The starting design is a 71-residue minibinder that lays two strands and a helix against its target, a gamma-butyrobetaine hydroxylase-like N-terminal domain-containing protein from unclassified Chloroflexota.

Target sequence: MEPEEIEVDRPKAEIRIKWNDGHAGYTELSTLRWNCPCAACKGEMGQPGRLAFINRLNPEETRLSRLEAVGLYALKPVWEDGHETGLYTYEHLRDLCQCEECMAAKPGKFKNRRLVG

Starting binder sequence: QSRYRIDMARILRALRRHGLDGAPDFRVELNDGDTATLTRRGNSVTIPANRDYSDAEIDRYVDELIRRAAQ

Structure prediction before any mutation:
């Protein structure tokens, strides 16, 4: 699974990806940050991370400073708060797609979407 | 506020043509504006974003990046 095209839409606060299987979708930048897989955010070794203990992100935590593609397998957002430790595999990004088709296939996946502000 | 679009398929094909498809030290950075930066081993080239380009154009940028990284 590989991206054919990556688009960052800052006005809509979305990352948009066309995939090599023909799927075109998107993920909101806030959703991307709320699902950061790094140890500090998600936790590791049976310990919860920071995201388990907060109800709200600051706006700068959901704005991209830059976006890097790492090898052929992952994207690394660099956020305006300086956070850059989350490495999202393309498979993970595909799982985070919020287009209507994907949300219908995974009902409730984003039901408890968390706040920014 | 702007939108940034890059043709990853062409970049990935060019990397494969040069035998770099398993290289972990390759980065593509999407800049503010109409460019992207391809980086490997501290060397970089700037390519257009937000426009279509041919495989031949991308091959030239990858060739240039390889030349800059050669010791």
């Amino acid at each position: 699974m590989e991206p054919e095209e990556i688009e960052v839409d800052r006005p809509k606060a979305e990352i948009r990806i066309k995939w090599n299987d023909g799927h075109a979708g998107y993920t909101e930048l806030s959703t991307l940050r709320w699902n950061c897989p790094c140890a500090a955010c998600k936790g590791e070794m049976g310990q919860p991370g920071r995201l388990a203990f907060i109800n709200r992100l600051n706006p700068e935590e959901t704005r991209l400073s830059r976006l890097e593609a790492v090898g052929l397998y992952a994207l690394k957002p660099v956020w305006e708060d300086g956070h850059e430790t989350g490495l999202y595999t393309y498979e993970h990004l595909r799982d985070l797609c919020q287009c209507e088709e994907c949300m219908a296939a995974k009902p409730g996946k984003f039901k408890n979407r968390r706040l920014v502000g | 506020q702007s939108r940034y679009r890059i043709d990853m398929a062409r970049i990935l094909r060019a990397l494969r043509r040069h035998g770099l498809d398993g290289a972990p030290d390759f980065r593509v950075e999407l800049n503010d504006g109409d460019t992207a930066t391809l980086t490997r081993r501290g060397n970089s080239v700037t390519i257009p974003a937000n426009r279509d380009y041919s495989d031949a154009e991308i091959d030239r940028y990858v060739d240039e990046l390889i030349r800059r990284a050669a010791q």

The binder's first strand pairs, backbone to backbone, with the target strand around I6 and V8, and its second strand pairs with the target strand around L67 and A69. Its first helix rests against target E2, P3, E4 and L72. The structures here are computed rather than measured, so read every effect on binding as a prediction.

What does R27T do in the binder's second strand, where the arginine lies against target V70? The mutation is predicted to be harmless, with no real gain either, and it is not kept. Threonine still touches V70, which suggests that this contact needs neither a long side chain nor a positive charge.

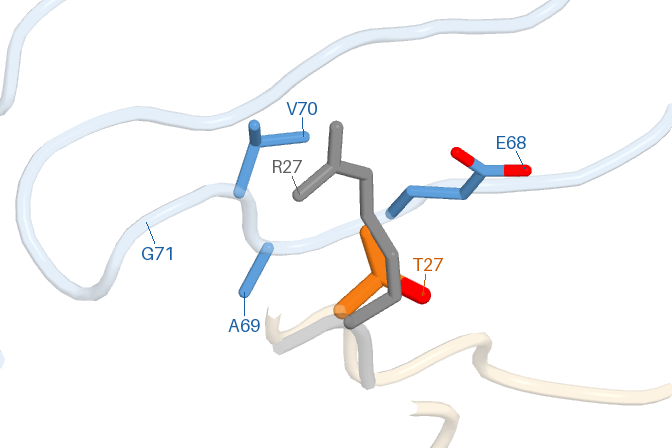
Binder R27T near target E68, A69, V70 and G71, with the old side chain in gray, the new one in orange and target residues in blue. Throughout, dashed lines are the polar contacts of just the one model drawn; a bond that most other predictions lack is treated as absent in the text.

How does D32R fare, reversing the charge of a binder loop residue that forms a salt bridge with target R10? Computed binding stays about level, and D32 remains. The arginine rests against R10 despite their like charges and forms a salt bridge with target E80, so one ion pair may simply replace another.

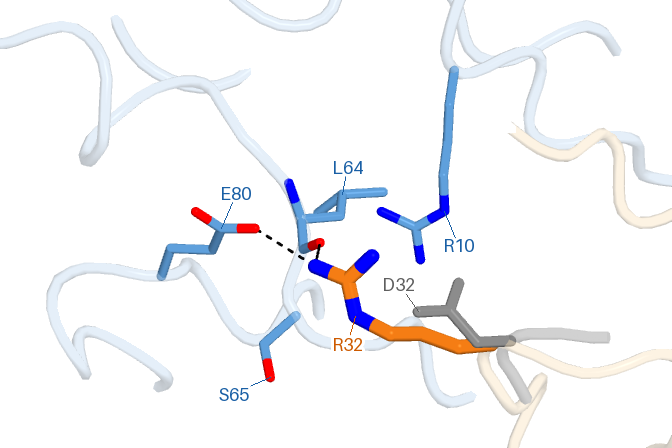
Binder D32R with target R10, L64, S65 and E80.

What follows from A9M in the binder's first helix, where alanine touches target E4 and shares a backbone hydrogen bond with it? By the model, the variant is far less likely to bind. No reliable bound arrangement emerges, so its contacts are unknown. There may be too little room here for a long side chain.

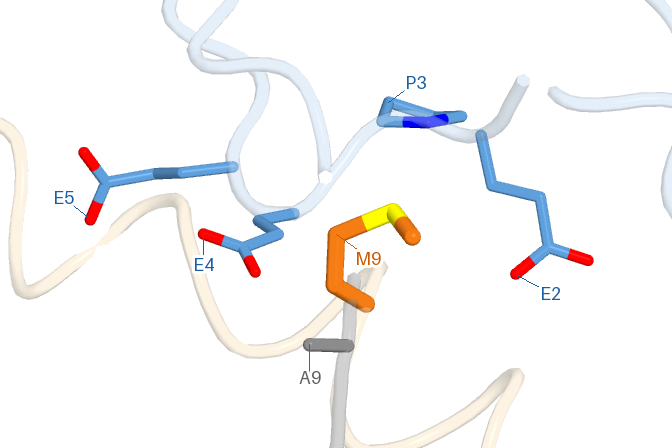
Binder A9M, overlaid on the earlier design's pose, with target E2, P3, E4 and E5.

And M8L, next door, where methionine nestles against target P3 and I6 and hydrogen-bonds to E4 through the backbone? The modelled interaction gets weaker, and the binder's placement becomes uncertain. Leucine is also hydrophobic, but its branched shape may fit less well than methionine's slim, flexible chain.

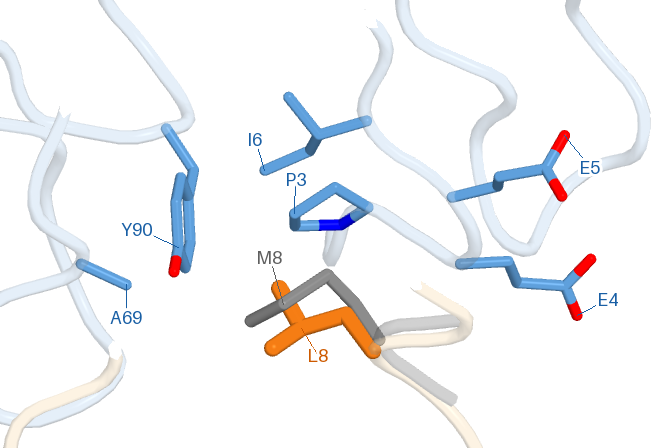
Binder M8L with target P3, E4, E5, I6, A69 and Y90.

What happens with E29R, which replaces an acid in the binder's second strand lying close to another acid, target E68? Predicted binding hardly moves, and E29 stays. The arginine lies against E68 and target R66, but that puts it beside another positive charge. One repulsion has probably been traded for another.

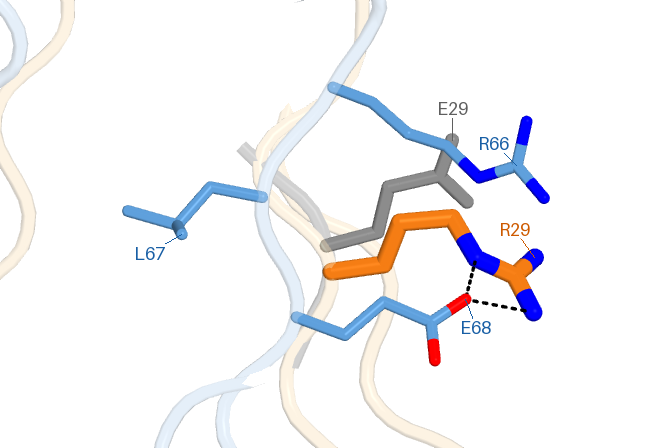
Binder E29R with target R66, L67 and E68.

What about I6T in the binder's first strand, where the isoleucine pairs through its backbone with the target's own I6? Computed binding goes down sharply, and the model finds no trustworthy pose. Threonine can make the same backbone bond, so that contact does not explain the loss. The larger hydrophobic side chain may help hold the strand in place.

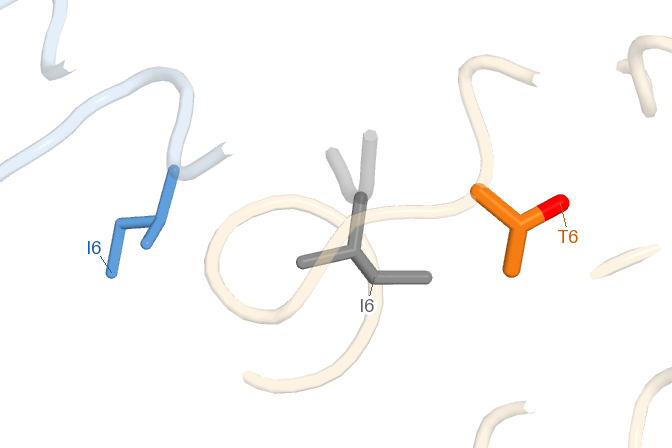
Binder I6T with target I6.

What comes of S2Q, near the binder's N-terminus, where serine makes a backbone hydrogen bond with target R10? The modelled interaction is essentially unchanged, and S2 is retained. Glutamine keeps the bond and also touches target P11, a peripheral contact that seems to add little.

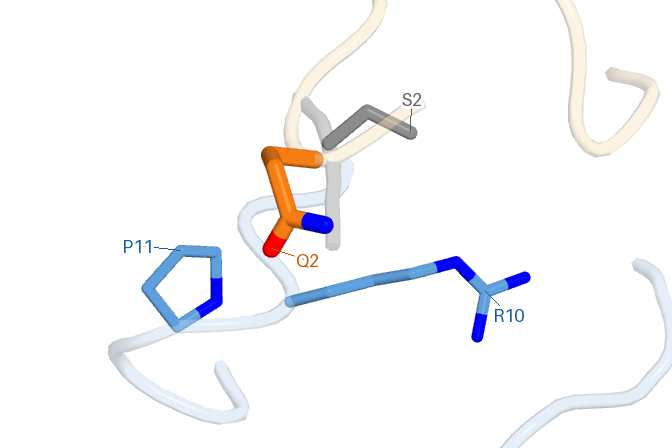
Binder S2Q with target R10 and P11.

How does M8F do, putting an aromatic ring where the binder's methionine meets target P3 and I6? The mutation is predicted to be harmful, and the variant has no dependable pose. As with leucine, the likely difficulty is shape, since a rigid ring cannot bend into a space as methionine can.

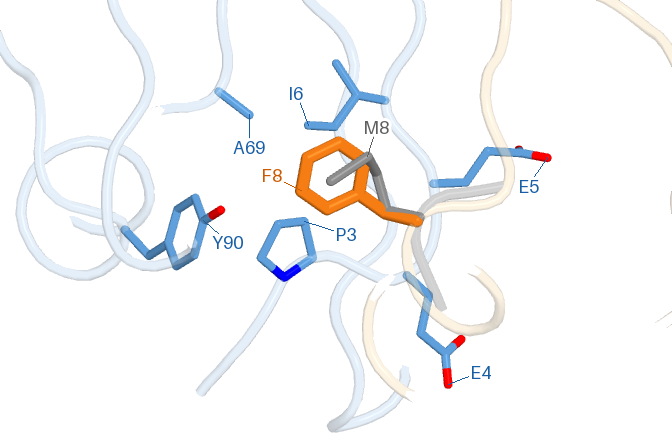
Binder M8F with target P3, E4, E5, I6, A69 and Y90.

What is the effect of Y4D in the binder's first strand, where tyrosine leans on target R10 and pairs with the backbone of V8? Computed binding goes up, and this variant becomes the best design so far. Aspartate keeps the backbone bond and forms a salt bridge with R10. The arginine appears better served by an opposite charge than by a neighboring ring.

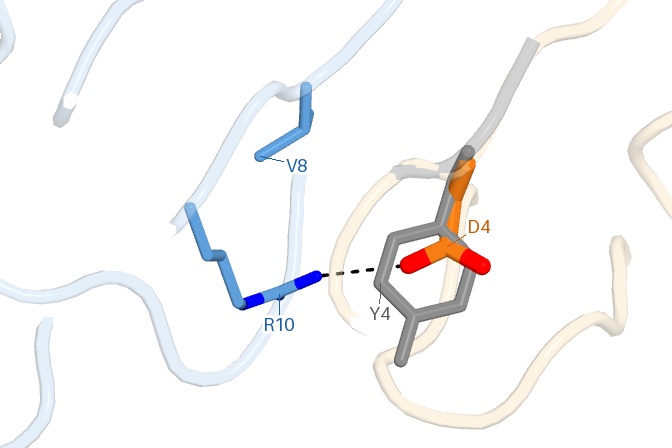
Binder Y4D with target V8 and R10.

With D4 in place, what does D32Q do to the binder's loop aspartate, which both touches target R10 and forms a salt bridge with it? The variant is about as likely to bind, by the model, and is not carried forward. Glutamine still touches R10 and hydrogen-bonds to the backbone of target L64, while binder L30 loses contact with target I6. As with D32R, this salt bridge looks replaceable.

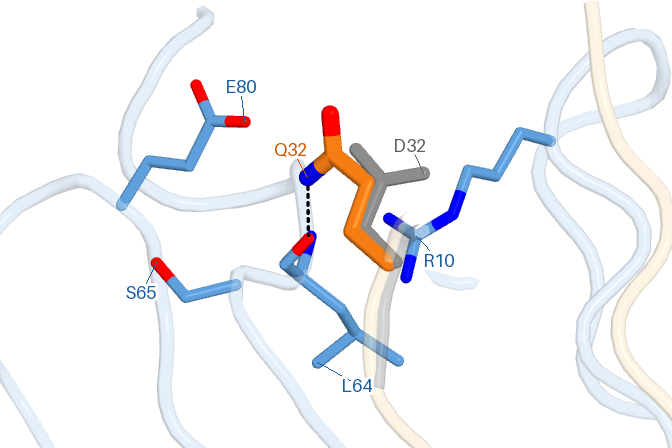
Binder D32Q with target R10, L64, S65 and E80.

What happens with L12F in the binder's first helix, where leucine sits against target E2 and L72? The modelled interaction gets stronger, so the best design so far now carries Y4D+L12F. Phenylalanine keeps both contacts and also reaches target P3 and Y90. Its broad ring probably covers this largely nonpolar patch more fully.

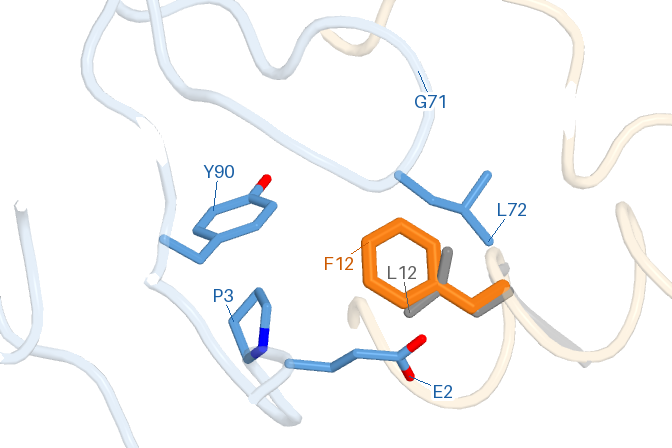
Binder L12F with target E2, P3, G71, L72 and Y90.

Now that F12 is present, what does D4Y do, restoring tyrosine where the binder's aspartate forms a salt bridge with target R10? Computed binding falls steeply. Tyrosine keeps the backbone bond to target V8 and lies against R10, but the salt bridge is gone. Binder Q1 also loses touch with R10, while binder L30 gains contact with target L67. The reversal supports the inference that charge matters at position 4.

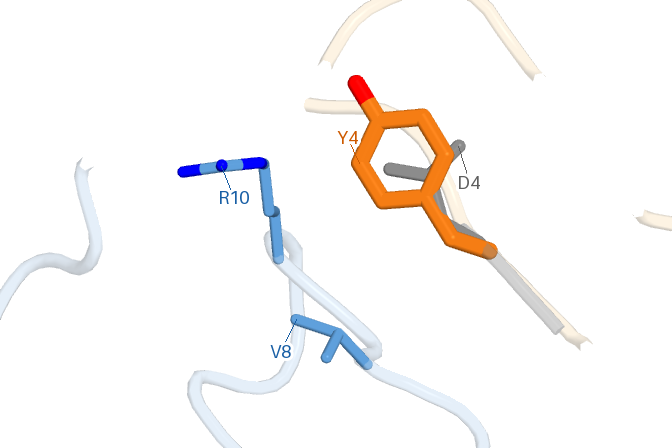
Binder D4Y with target V8 and R10.

What about D7P, at the end of the binder's first strand, where aspartate only grazes target E4? By the model, the variant is less likely to bind. Proline likewise hardly meets E4, but its neighbors shift. Binder M8 gains contact with target E4 and A69, while binder S2 loses its backbone bond to target R10 and binder R5 its salt bridge to target E5. Binder D52 also ends up near E5, a like charge. Proline's constrained backbone may distort the strand.

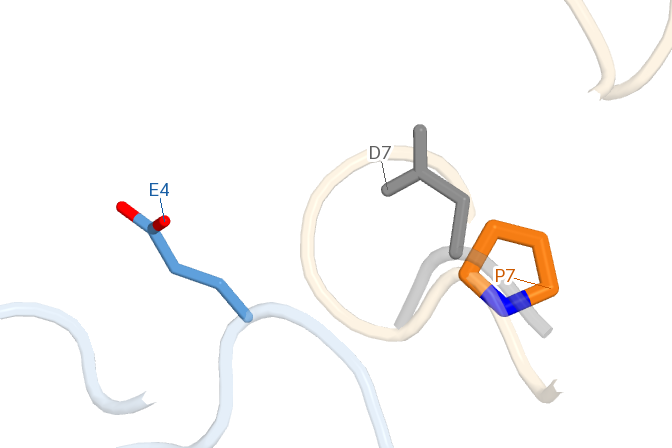
Binder D7P with target E4.

How does F12N fare, placing a small polar side chain where the binder's ring meets target E2, P3, L72 and Y90? The modelled interaction weakens. Asparagine only brushes E2, P3 and L72, and binder M8 comes away from P3, although binder S2 gains a hydrogen bond to target R10. Taken with L12F, this suggests that the patch rewards hydrophobic bulk.

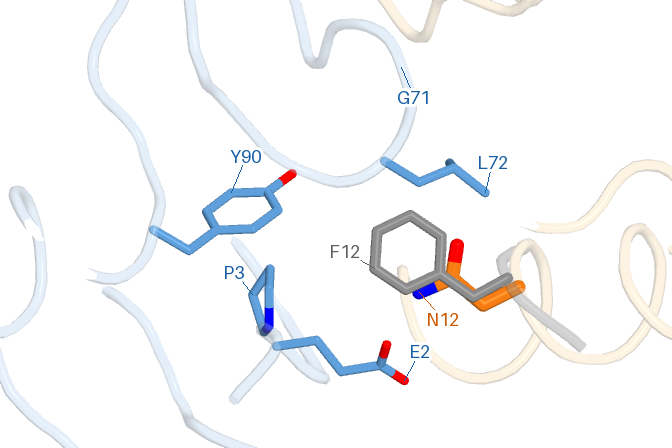
Binder F12N with target E2, P3, G71, L72 and Y90.

What follows from D32E, which lengthens by one carbon the binder acid paired with target R10? The mutation is predicted to be harmful. Glutamate still touches R10, but it loses the salt bridge and comes near target E80. Since arginine and glutamine were tolerated without that bridge, repulsion from E80 is the likelier cause.

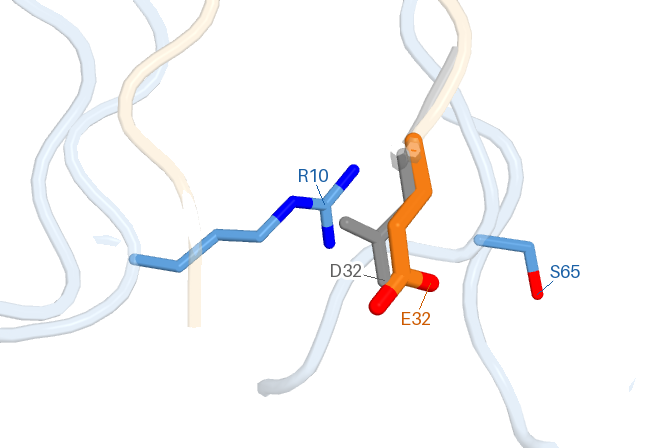
Binder D32E with target R10 and S65.

What does L30N do in the binder's second strand, where leucine touches target I6 and pairs with the backbone of L67? Computed binding drops a long way. Asparagine keeps the pairing and adds a hydrogen bond to L67's backbone, but leaves I6. Binder Q1 and D32 stop resting on target R10, and binder R27 leaves target V70. New contacts, including a salt bridge from binder E29 to target R66, do not compensate. A polar amide probably suits this hydrophobic spot poorly.

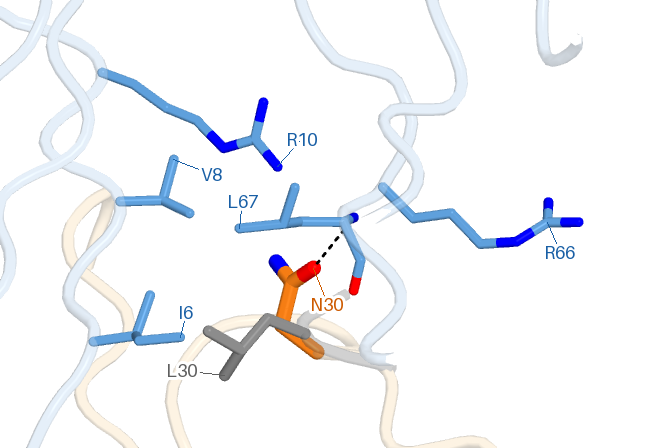
Binder L30N with target I6, V8, R10, R66 and L67.

And V28K in the same binder strand, where valine pairs with the backbone of target A69? The model makes this variant much less likely to bind. Lysine pairs with target L67 instead, and binder F26 takes over A69, so the strand has slipped by two residues. Binder L15 loses target L72, and binder R3 approaches the like-charged target K12. A long, charged side chain apparently cannot occupy the valine's place in the original alignment.

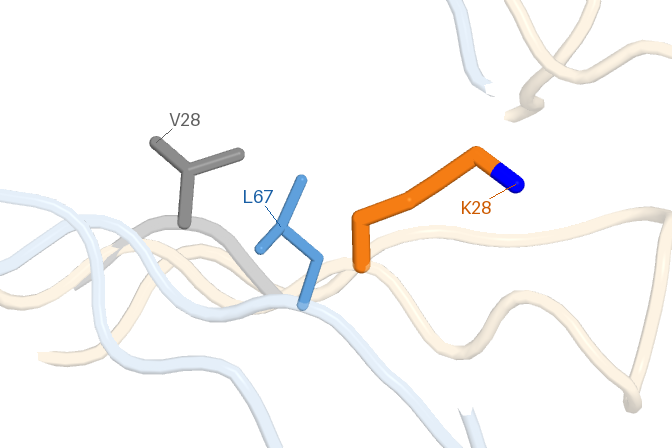
Binder V28K with target L67, the old binder overlaid on the new pose.

How does M8F behave alongside D4 and F12, with the binder's methionine still against target P3 and I6? The modelled interaction gets much weaker. This time there is a pose to inspect: the ring keeps the backbone bond to target E4 and touches I6 and A69, but not P3. Binder L30 loses target I6, and binder R27 loses target V70. The ring may be crowding the second strand, again pointing to a need for methionine's shape.

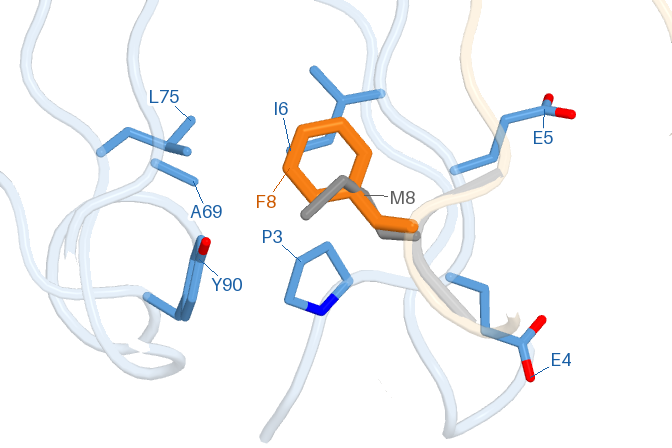
Binder M8F with target P3, E4, E5, I6, A69, L75 and Y90.

What comes of G22S, in a binder loop where glycine has no consistent contact with the target? The mutation is predicted to be helpful and is kept. Serine has no lasting contact either, so the contacts do not explain the gain. It might make the loop less flexible, but that is a guess.

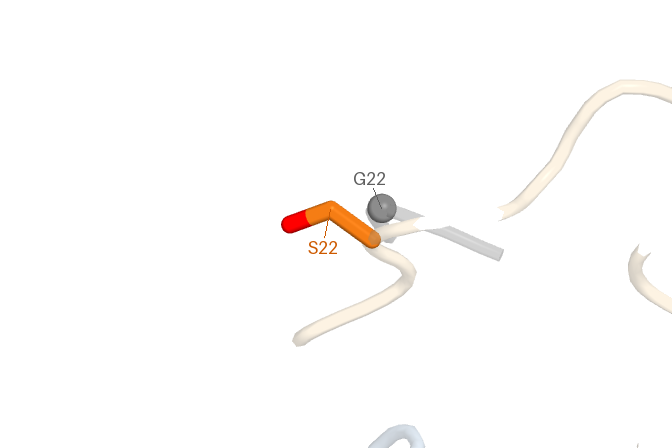
Binder G22S, with no target residue close enough to be drawn.

The best design overall carries Y4D+L12F+G22S. Its interface is modelled with confidence, and it is predicted to be far more likely to bind than the starting design.

Final binder sequence: QSRDRIDMARIFRALRRHGLDSAPDFRVELNDGDTATLTRRGNSVTIPANRDYSDAEIDRYVDELIRRAAQ

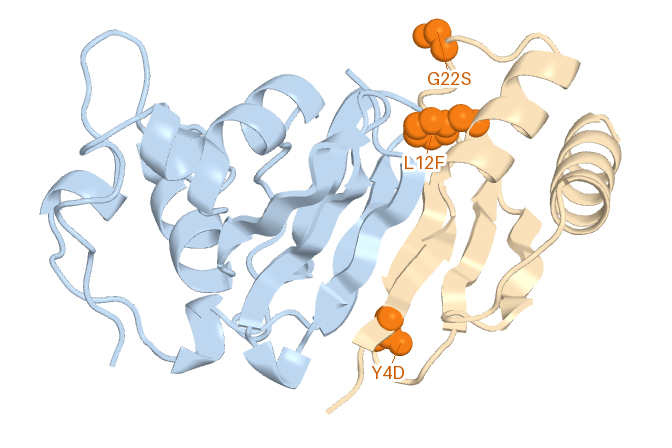
The final complex, with the target in pale blue, the binder in pale orange and the side chains that differ from the start as orange spheres.

For this target, the predictions favor a binder that pairs with both target strands and fills the space between them with well-fitted hydrophobic side chains. On the binder, that means isoleucine at 6, flexible methionine at 8, valine at 28 and leucine at 30, with a small alanine at 9 against target E4. Position 12 does best with an aromatic ring over target P3 and L72, and position 4 with an aspartate facing target R10. Serine at 22 is favored for reasons the interface does not reveal.

Binder positions 2, 27 and 29 tolerate the changes tried, and position 32 accepts aspartate, glutamine or arginine. The predictions argue against polar or charged replacements at 6, 12, 28 and 30, leucine or phenylalanine at 8, a long side chain at 9, proline at 7, and a glutamate at 32 that reaches toward target E80.